# Side-chain replacements in a minibinder against a bacterial HPr domain-containing protein

The target is an HPr domain-containing protein from bacteria.

Target sequence: MVEKEIWVENRLGLHARPAAQVAQLAQKFDGDIILEKDGARVNARDLLALLALDCPQGTRLVLRAIGPQAQEAAAAIFSLFARKFGEK

Starting binder sequence: SRREIIKRALSEFKKLLDEAIENSRKGGNGAFAGFTKEDYEEVLADFRDVVELVLELDEGLSEEELEKLLERVARRLVEVVARFAERRARRQ

Predicted structure:
Amino acid sequence: MVEKEIWVENRLGLHARPAAQVAQLAQKFDGDIILEKDGARVNARDLLALLALDCPQGTRLVLRAIGPQAQEAAAAIFSLFARKFGEK
Amino acid sequence: SRREIIKRALSEFKKLLDEAIENSRKGGNGAFAGFTKEDYEEVLADFRDVVELVLELDEGLSEEELEKLLERVARRLVEVVARFAERRARRQ
Repeated sequence: MVEKEIWVENRLGLHARPAAQVAQLAQKFDGDIILEKDGARVNARDLLALLALDCPQGTRLVLRAIGPQAQEAAAAIFSLFARKFGEK
Repeated sequence: SRREIIKRALSEFKKLLDEAIENSRKGGNGAFAGFTKEDYEEVLADFRDVVELVLELDEGLSEEELEKLLERVARRLVEVVARFAERRARRQ
């Protein structure tokens, strides 16, 4: 299992476009990929669950990846957040 | 057809966003006070990108299921945008 803190740094937060990008990226890896905000856990492949998480700019999340590709999946998703989903 | 699904989803999102902006004005809370024309157009463009991404992800869904999914995404995005705008107004 890989566990990392990540932050939502883009101006508009984890709105529909970033959430779709996370879901699309997460589907490329086997295993479980979980995002957690304040104890609420969601499957990173579930677009509607991601939107329900309500993550404005500045939100702290915990990323958990489980399975044979956990390191690769965690690195990819961490990088996506770090690049602000290609947004300001 | 996929083109028609895209058109309806975009139309529904615009309607929901316009209603949220109008309701904010009537409620007097000023949630969208700093919301520029450029912000409005950017949100519409972002939703269009989302629709295209969702259509690429859901090869196994019927058109009806896909429309329902896109409608739920549209409603959720309007709620998120409204909360973002409201938080910005309060930081004034």

All structures and all effects on binding described here are computed predictions, not measurements.

## Trial 1: L57M

L57M, in helix 2 of the binder, is expected to enhance affinity. The starting design cannot be placed reliably on the target, so L57 has no contacts to compare. The variant settles into a defined position, with M57 lying against target A23, Q24 and Q27. Methionine is still hydrophobic but is unbranched and more flexible than leucine, which may let it follow the surface of this target helix. The variant becomes the running best.

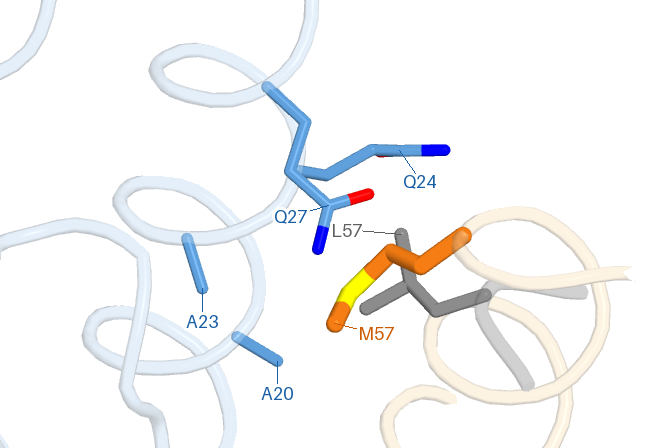
L57M beside target A20, A23, Q24 and Q27, with the old side chain in gray, the new one in orange and target residues in blue. Each close-up shows one of several predicted models, with close polar atoms joined by dashes; only those that persist from model to model count as bonds in the text.

## Trial 2: L53Q/E56P

The helix 2 pair L53Q/E56P is expected to reduce affinity sharply. In the running best, binder L53 rests on target A20 and binder E56 forms a hydrogen bond with target Q24, whereas the variant has no dependable binding position. Glutamine puts a polar amide on a nonpolar contact, while proline gives up the hydrogen bond and tends to disrupt a helix. Either could be responsible, and neither is kept.

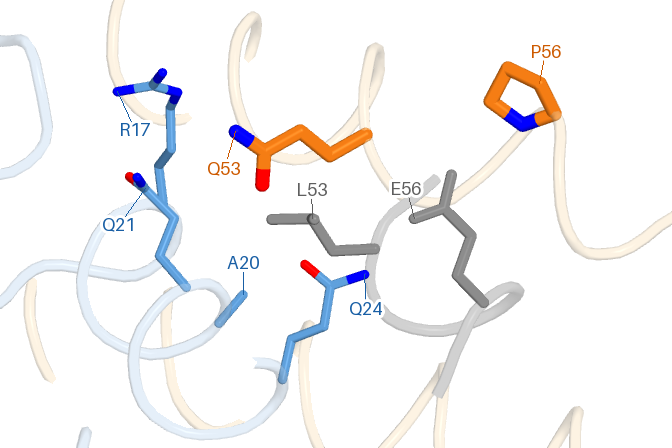
L53Q/E56P laid onto the earlier design's pose, with target R17, A20, Q21 and Q24.

## Trial 3: L77A

With L77A in helix 3, the prediction is enhanced affinity. Binder L77 packs against target A16, and the much shorter alanine only grazes it. Farther along the helix, binder F84 gains contact with target H15. One reading is that removing bulk lets helix 3 settle more favorably, even though the local contact shrinks. A77 is carried forward.

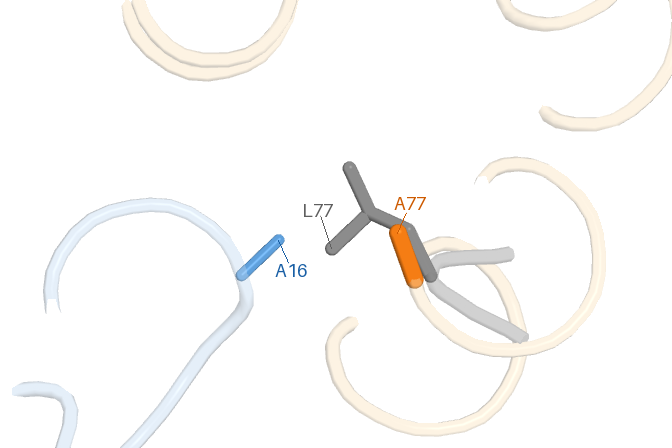
L77A next to target A16.

## Trial 4: L53I

L53I, in helix 2, is expected to enhance affinity greatly. Leucine and isoleucine both lie against target A20, Q21 and Q24, so the contacts alone do not explain the gain. The side chains are equal in size, but isoleucine branches closer to the backbone and may fit better around the small target A20. I53 joins the running best.

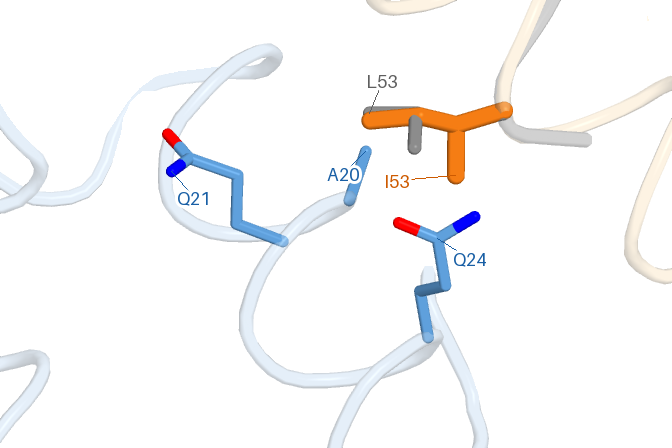
L53I facing target A20, Q21 and Q24.

## Trial 5: M57Q

A large reduction in affinity is predicted for M57Q in helix 2. Binder M57 spans target A23, Q24 and Q27, but glutamine retains only Q27. Since the two side chains are similar in length, the likely problem is polarity: an amide is a poor substitute for a thioether beside the methyl group of target A23. The running best keeps M57.

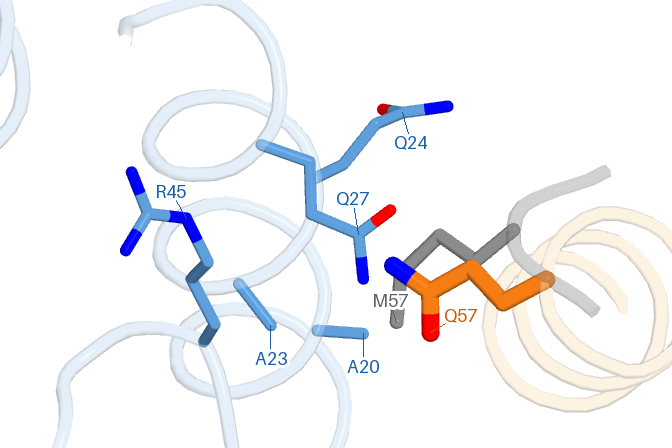
M57Q with target A20, A23, Q24, Q27 and R45.

## Trial 6: M57F

M57F, at the same helix 2 position, is expected to reduce affinity severely. Phenylalanine reaches target A23 and Q27 but loses the contact that methionine makes with target Q24. Hydrophobicity alone seems insufficient here. With leucine, glutamine and phenylalanine all faring worse than methionine, the site appears to favor a chain that is at once nonpolar, slender and flexible. M57 stays.

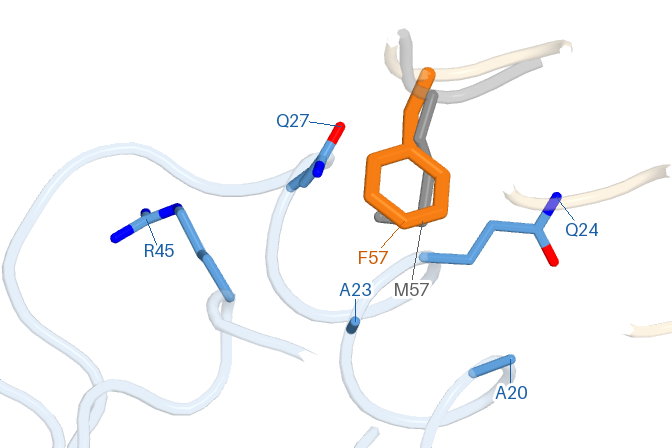
M57F with target A20, A23, Q24, Q27 and R45.

## Trial 7: E67L/L69Y

Together, the helix 3 replacements E67L/L69Y are expected to enhance affinity. Position 67 makes no lasting contact with the target as either residue. Binder L69 only brushes target L48, while the larger tyrosine packs against it, plausibly covering more of that hydrophobic side chain.

Elsewhere, binder D39 loses its salt bridge to target R11, and binder F84 loses contact with target C55. Binder E42 is also no longer close to target E87, which may relieve repulsion between like charges. The tyrosine contact is an appealing explanation, but this trial does not isolate it. Both replacements enter the running best.

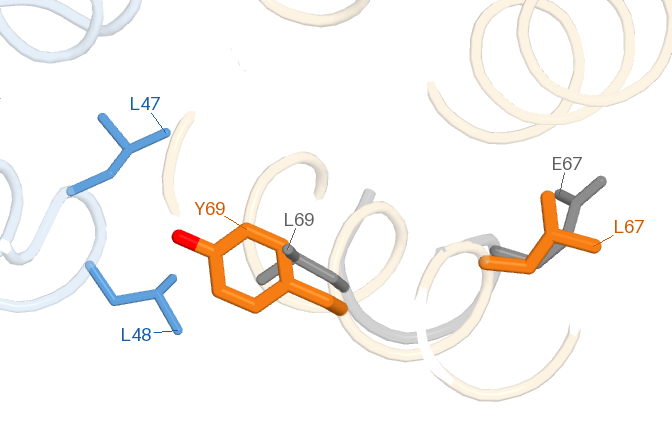
E67L/L69Y with target L47 and L48.

## Trial 8: D49W/R87M

D49W/R87M, in helices 2 and 3 respectively, is expected to reduce affinity. Binder D49 forms a salt bridge with target R17; tryptophan lies against target R17 and Q21 but cannot pair with the charge. Binder R87 forms a salt bridge with target D54, while methionine rests on target P56 instead. Binder F84 also regains target C55. The added packing apparently fails to repay the lost charge pairs, although the cost of each replacement is unknown. Both are dropped.

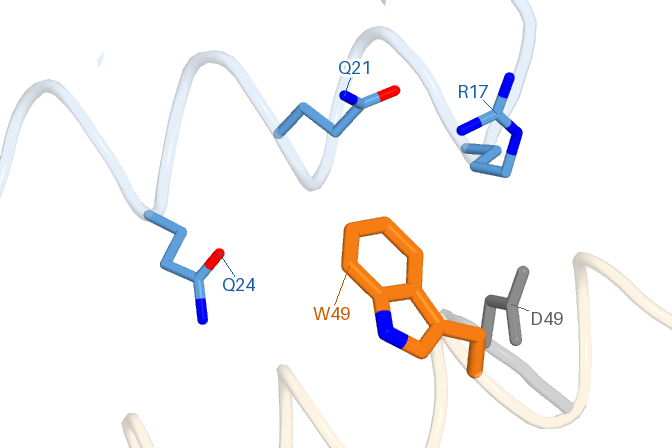
D49W near target R17, Q21 and Q24.

## Trial 9: E59P

E59P, in the loop after helix 2, leaves predicted affinity about the same. Binder E59 makes only glancing contact with target Q27, and proline makes none that persists. Little is lost at the interface, and loops generally accommodate proline more readily than the middle of a helix does. The running best retains E59.

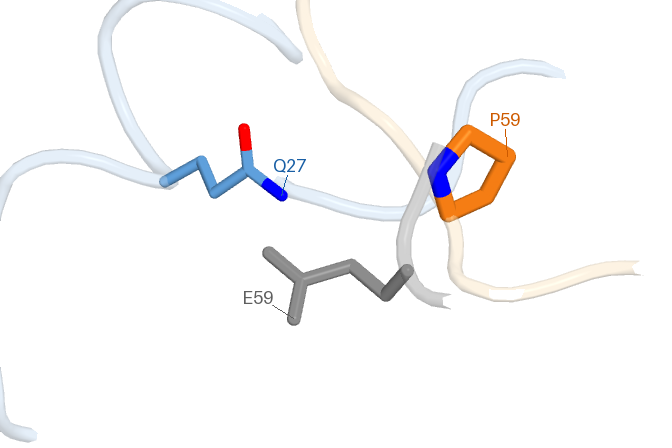
E59P beside target Q27.

## Trial 10: D18N

No appreciable change in affinity is expected from D18N in helix 1. Neither aspartate nor asparagine holds a contact with the target. Removing a charge while preserving shape seems to matter little at this position outside the interface. The replacement is not adopted.

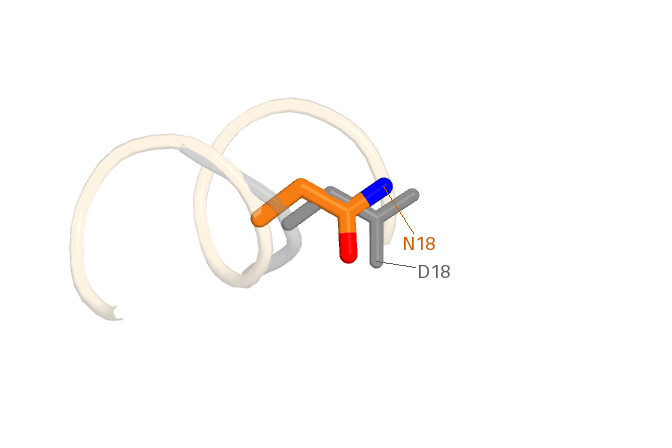
D18N, with no target residue near enough to be drawn.

## Trial 11: E56D/F84Q

E56D/F84Q, spanning helices 2 and 3, is expected to leave affinity essentially unchanged. The shorter aspartate loses the hydrogen bond from binder E56 to target Q24 and only skims that residue. Binder F84 lies against target L12, G13, H15 and P56, whereas glutamine keeps just a faint contact with L12. The lost contacts would suggest a penalty, so they may contribute less than they appear to, or the replacements may offset each other. The running best stands.

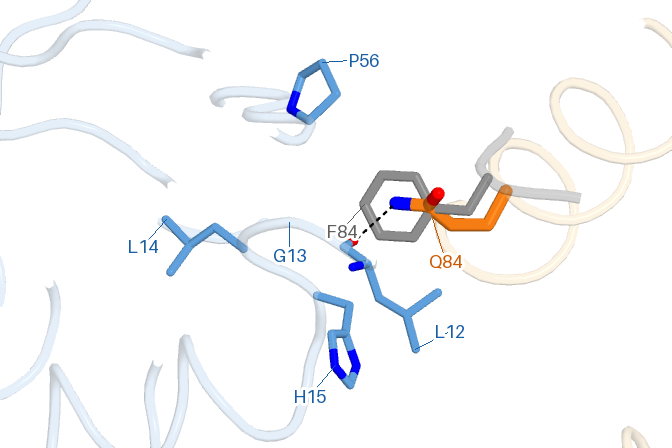
F84Q among target L12, G13, L14, H15 and P56.

## Trial 12: K37P/D58N

Predicted affinity holds roughly level with K37P/D58N. Neither position 37 in helix 2 nor position 58 in the following loop engages the target steadily, before or after. Elsewhere, binder D39 recovers its salt bridge to target R11, and binder E42 meets target L12 but also approaches the like-charged target E87. These favorable and unfavorable shifts may cancel. Neither replacement is carried forward.

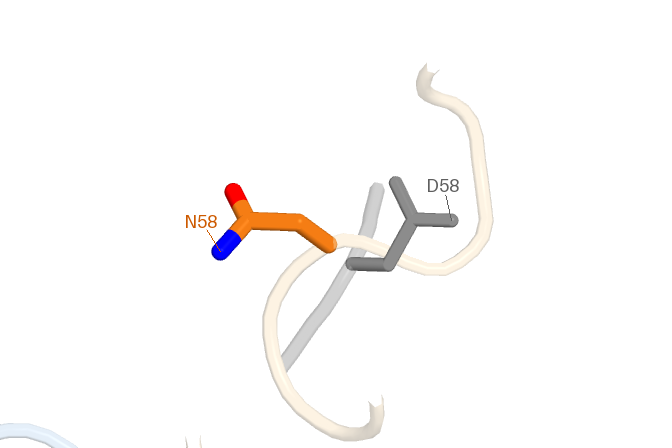
D58N, with no target residue within drawing range.

## Trial 13: R76A/A85M

R76A/A85M, both in helix 3, is expected to enhance affinity. Binder R76 donates a hydrogen bond to the backbone of target L48 and rests on target L51; alanine gives up the bond but keeps the L51 contact. Position 85 has no consistent partner on the target in either form, and binder F84 loses contact with target H15 and P56.

The contacts offer no clear reason for the gain. A small nonpolar residue may suit this leucine-rich patch better than a long charged one, but an indirect effect of M85 cannot be excluded. Both replacements pass into the running best.

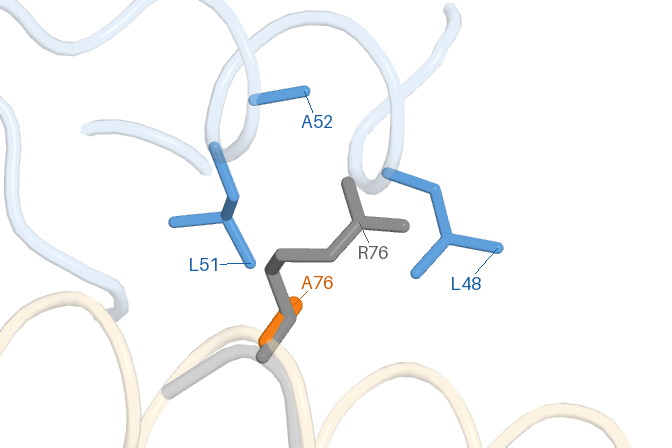
R76A near target L48, L51 and A52.

## Trial 14: F84Q/E86A

The helix 3 combination F84Q/E86A is expected to have little effect on affinity. Binder F84 now packs only against target L12, and glutamine exchanges that for a hydrogen bond to the backbone of the same residue. Position 86 has no stable target contact as glutamate or alanine. A polar interaction appears able to stand in for a nonpolar one at this target loop. The pair is not kept.

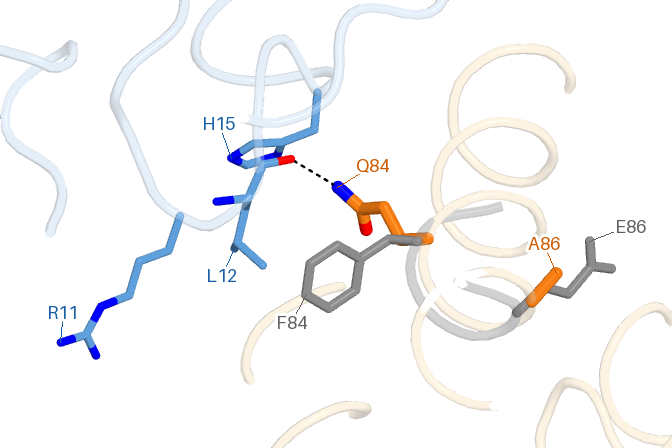
F84Q/E86A with target R11, L12 and H15.

## Trial 15: F84Q

On its own, F84Q is predicted to be about neutral for affinity. Packing against target L12 again gives way to a hydrogen bond with its backbone. This isolates the exchange and suggests that E86A hides no substantial gain or loss in trial 14. The running best keeps F84.

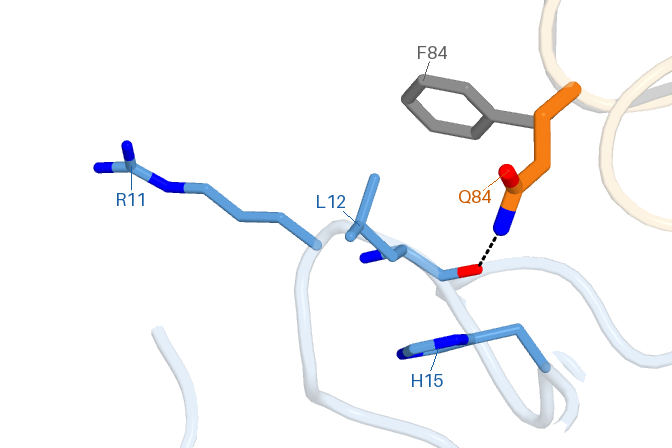
F84Q alone with target R11, L12 and H15.

## Trial 16: I5V/K7R

I5V/K7R, in helix 1, is expected to reduce affinity drastically. Neither binder I5 nor K7 has a persistent target contact, yet the variant can no longer be positioned with confidence. Interface contacts do not explain this. Valine is smaller than isoleucine and less favorable in a helix, so the binder's own packing might suffer, but that is conjecture and K7R is not tested separately. Both are discarded.

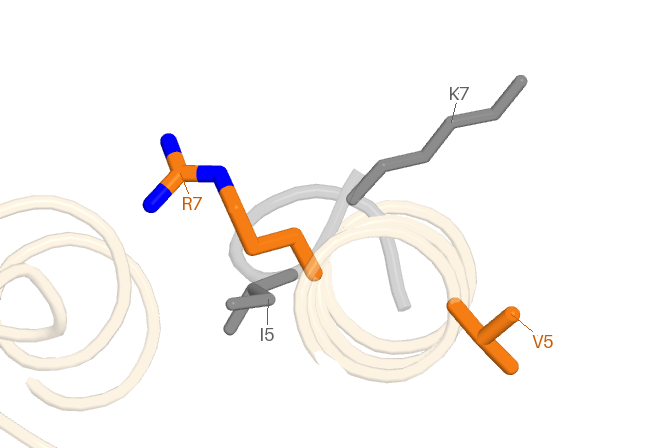
I5V/K7R laid onto the earlier design's pose, with no target residue close enough to be drawn.

## Trial 17: E56K/R87L

For E56K/R87L, in helices 2 and 3, the expectation is greatly reduced affinity. In the running best, binder E56 hydrogen-bonds to target Q24, while binder R87 pairs with target D54 and leans on target P56. No reliable arrangement of the complex emerges for the variant. Lysine reverses the charge at position 56, and leucine cannot form the salt bridge at position 87. Either or both may underlie the loss, and the running best is unchanged.

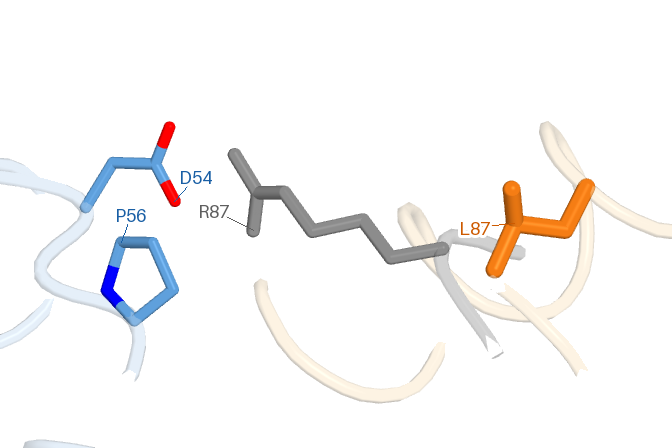
R87L laid onto the earlier design's pose, with target D54 and P56.

## The final design

The best design overall is the one from trial 13, carrying L53I/L57M/E67L/L69Y/R76A/L77A/A85M. Its interface is modelled with confidence, and its predicted affinity is far better than that of the starting design.

Final binder sequence: SRREIIKRALSEFKKLLDEAIENSRKGGNGAFAGFTKEDYEEVLADFRDVVEIVLEMDEGLSEEELLKYLERVARAAVEVVARFMERRARRQ

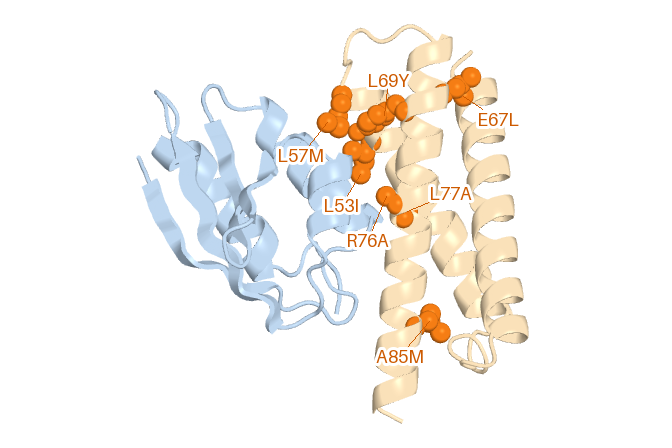
The whole final complex, with the target in pale blue, the binder in pale orange and side chains that differ from the start as orange spheres.

## What this target wants from a binder

The predictions favor closely fitted nonpolar side chains where binder helix 2 meets the target helix running through A16, A20, A23, Q24 and Q27. The clearest preferences are isoleucine over leucine at binder position 53, and methionine over leucine, glutamine or phenylalanine at 57. Binder V50 extends this surface, while binder E56 and E59 hydrogen-bond to target Q24 and Q27 in the final model, although E59 appears dispensable.

On helix 3, the favored design covers target L47, L48 and L51 with binder Y69, R72, V73, A76 and V80. A small side chain is favored at binder position 77. Tyrosine at 69 and alanine at 76 are supported only as members of pairs, and position 84 accepts either phenylalanine or glutamine.

Complementary charges border these patches, with binder D46 and D49 beside target R17, and binder R83 and R87 beside target D54. The predictions favor keeping them, with the caveat that D49 and R87 are replaced only in combinations and D46 and R83 are untested. They argue against a polar or aromatic residue at binder position 57, and against the combinations that put glutamine at 53 with proline at 56, or lysine at 56 with leucine at 87. They also caution against assuming that conservative replacements outside the interface, such as I5V/K7R, are harmless.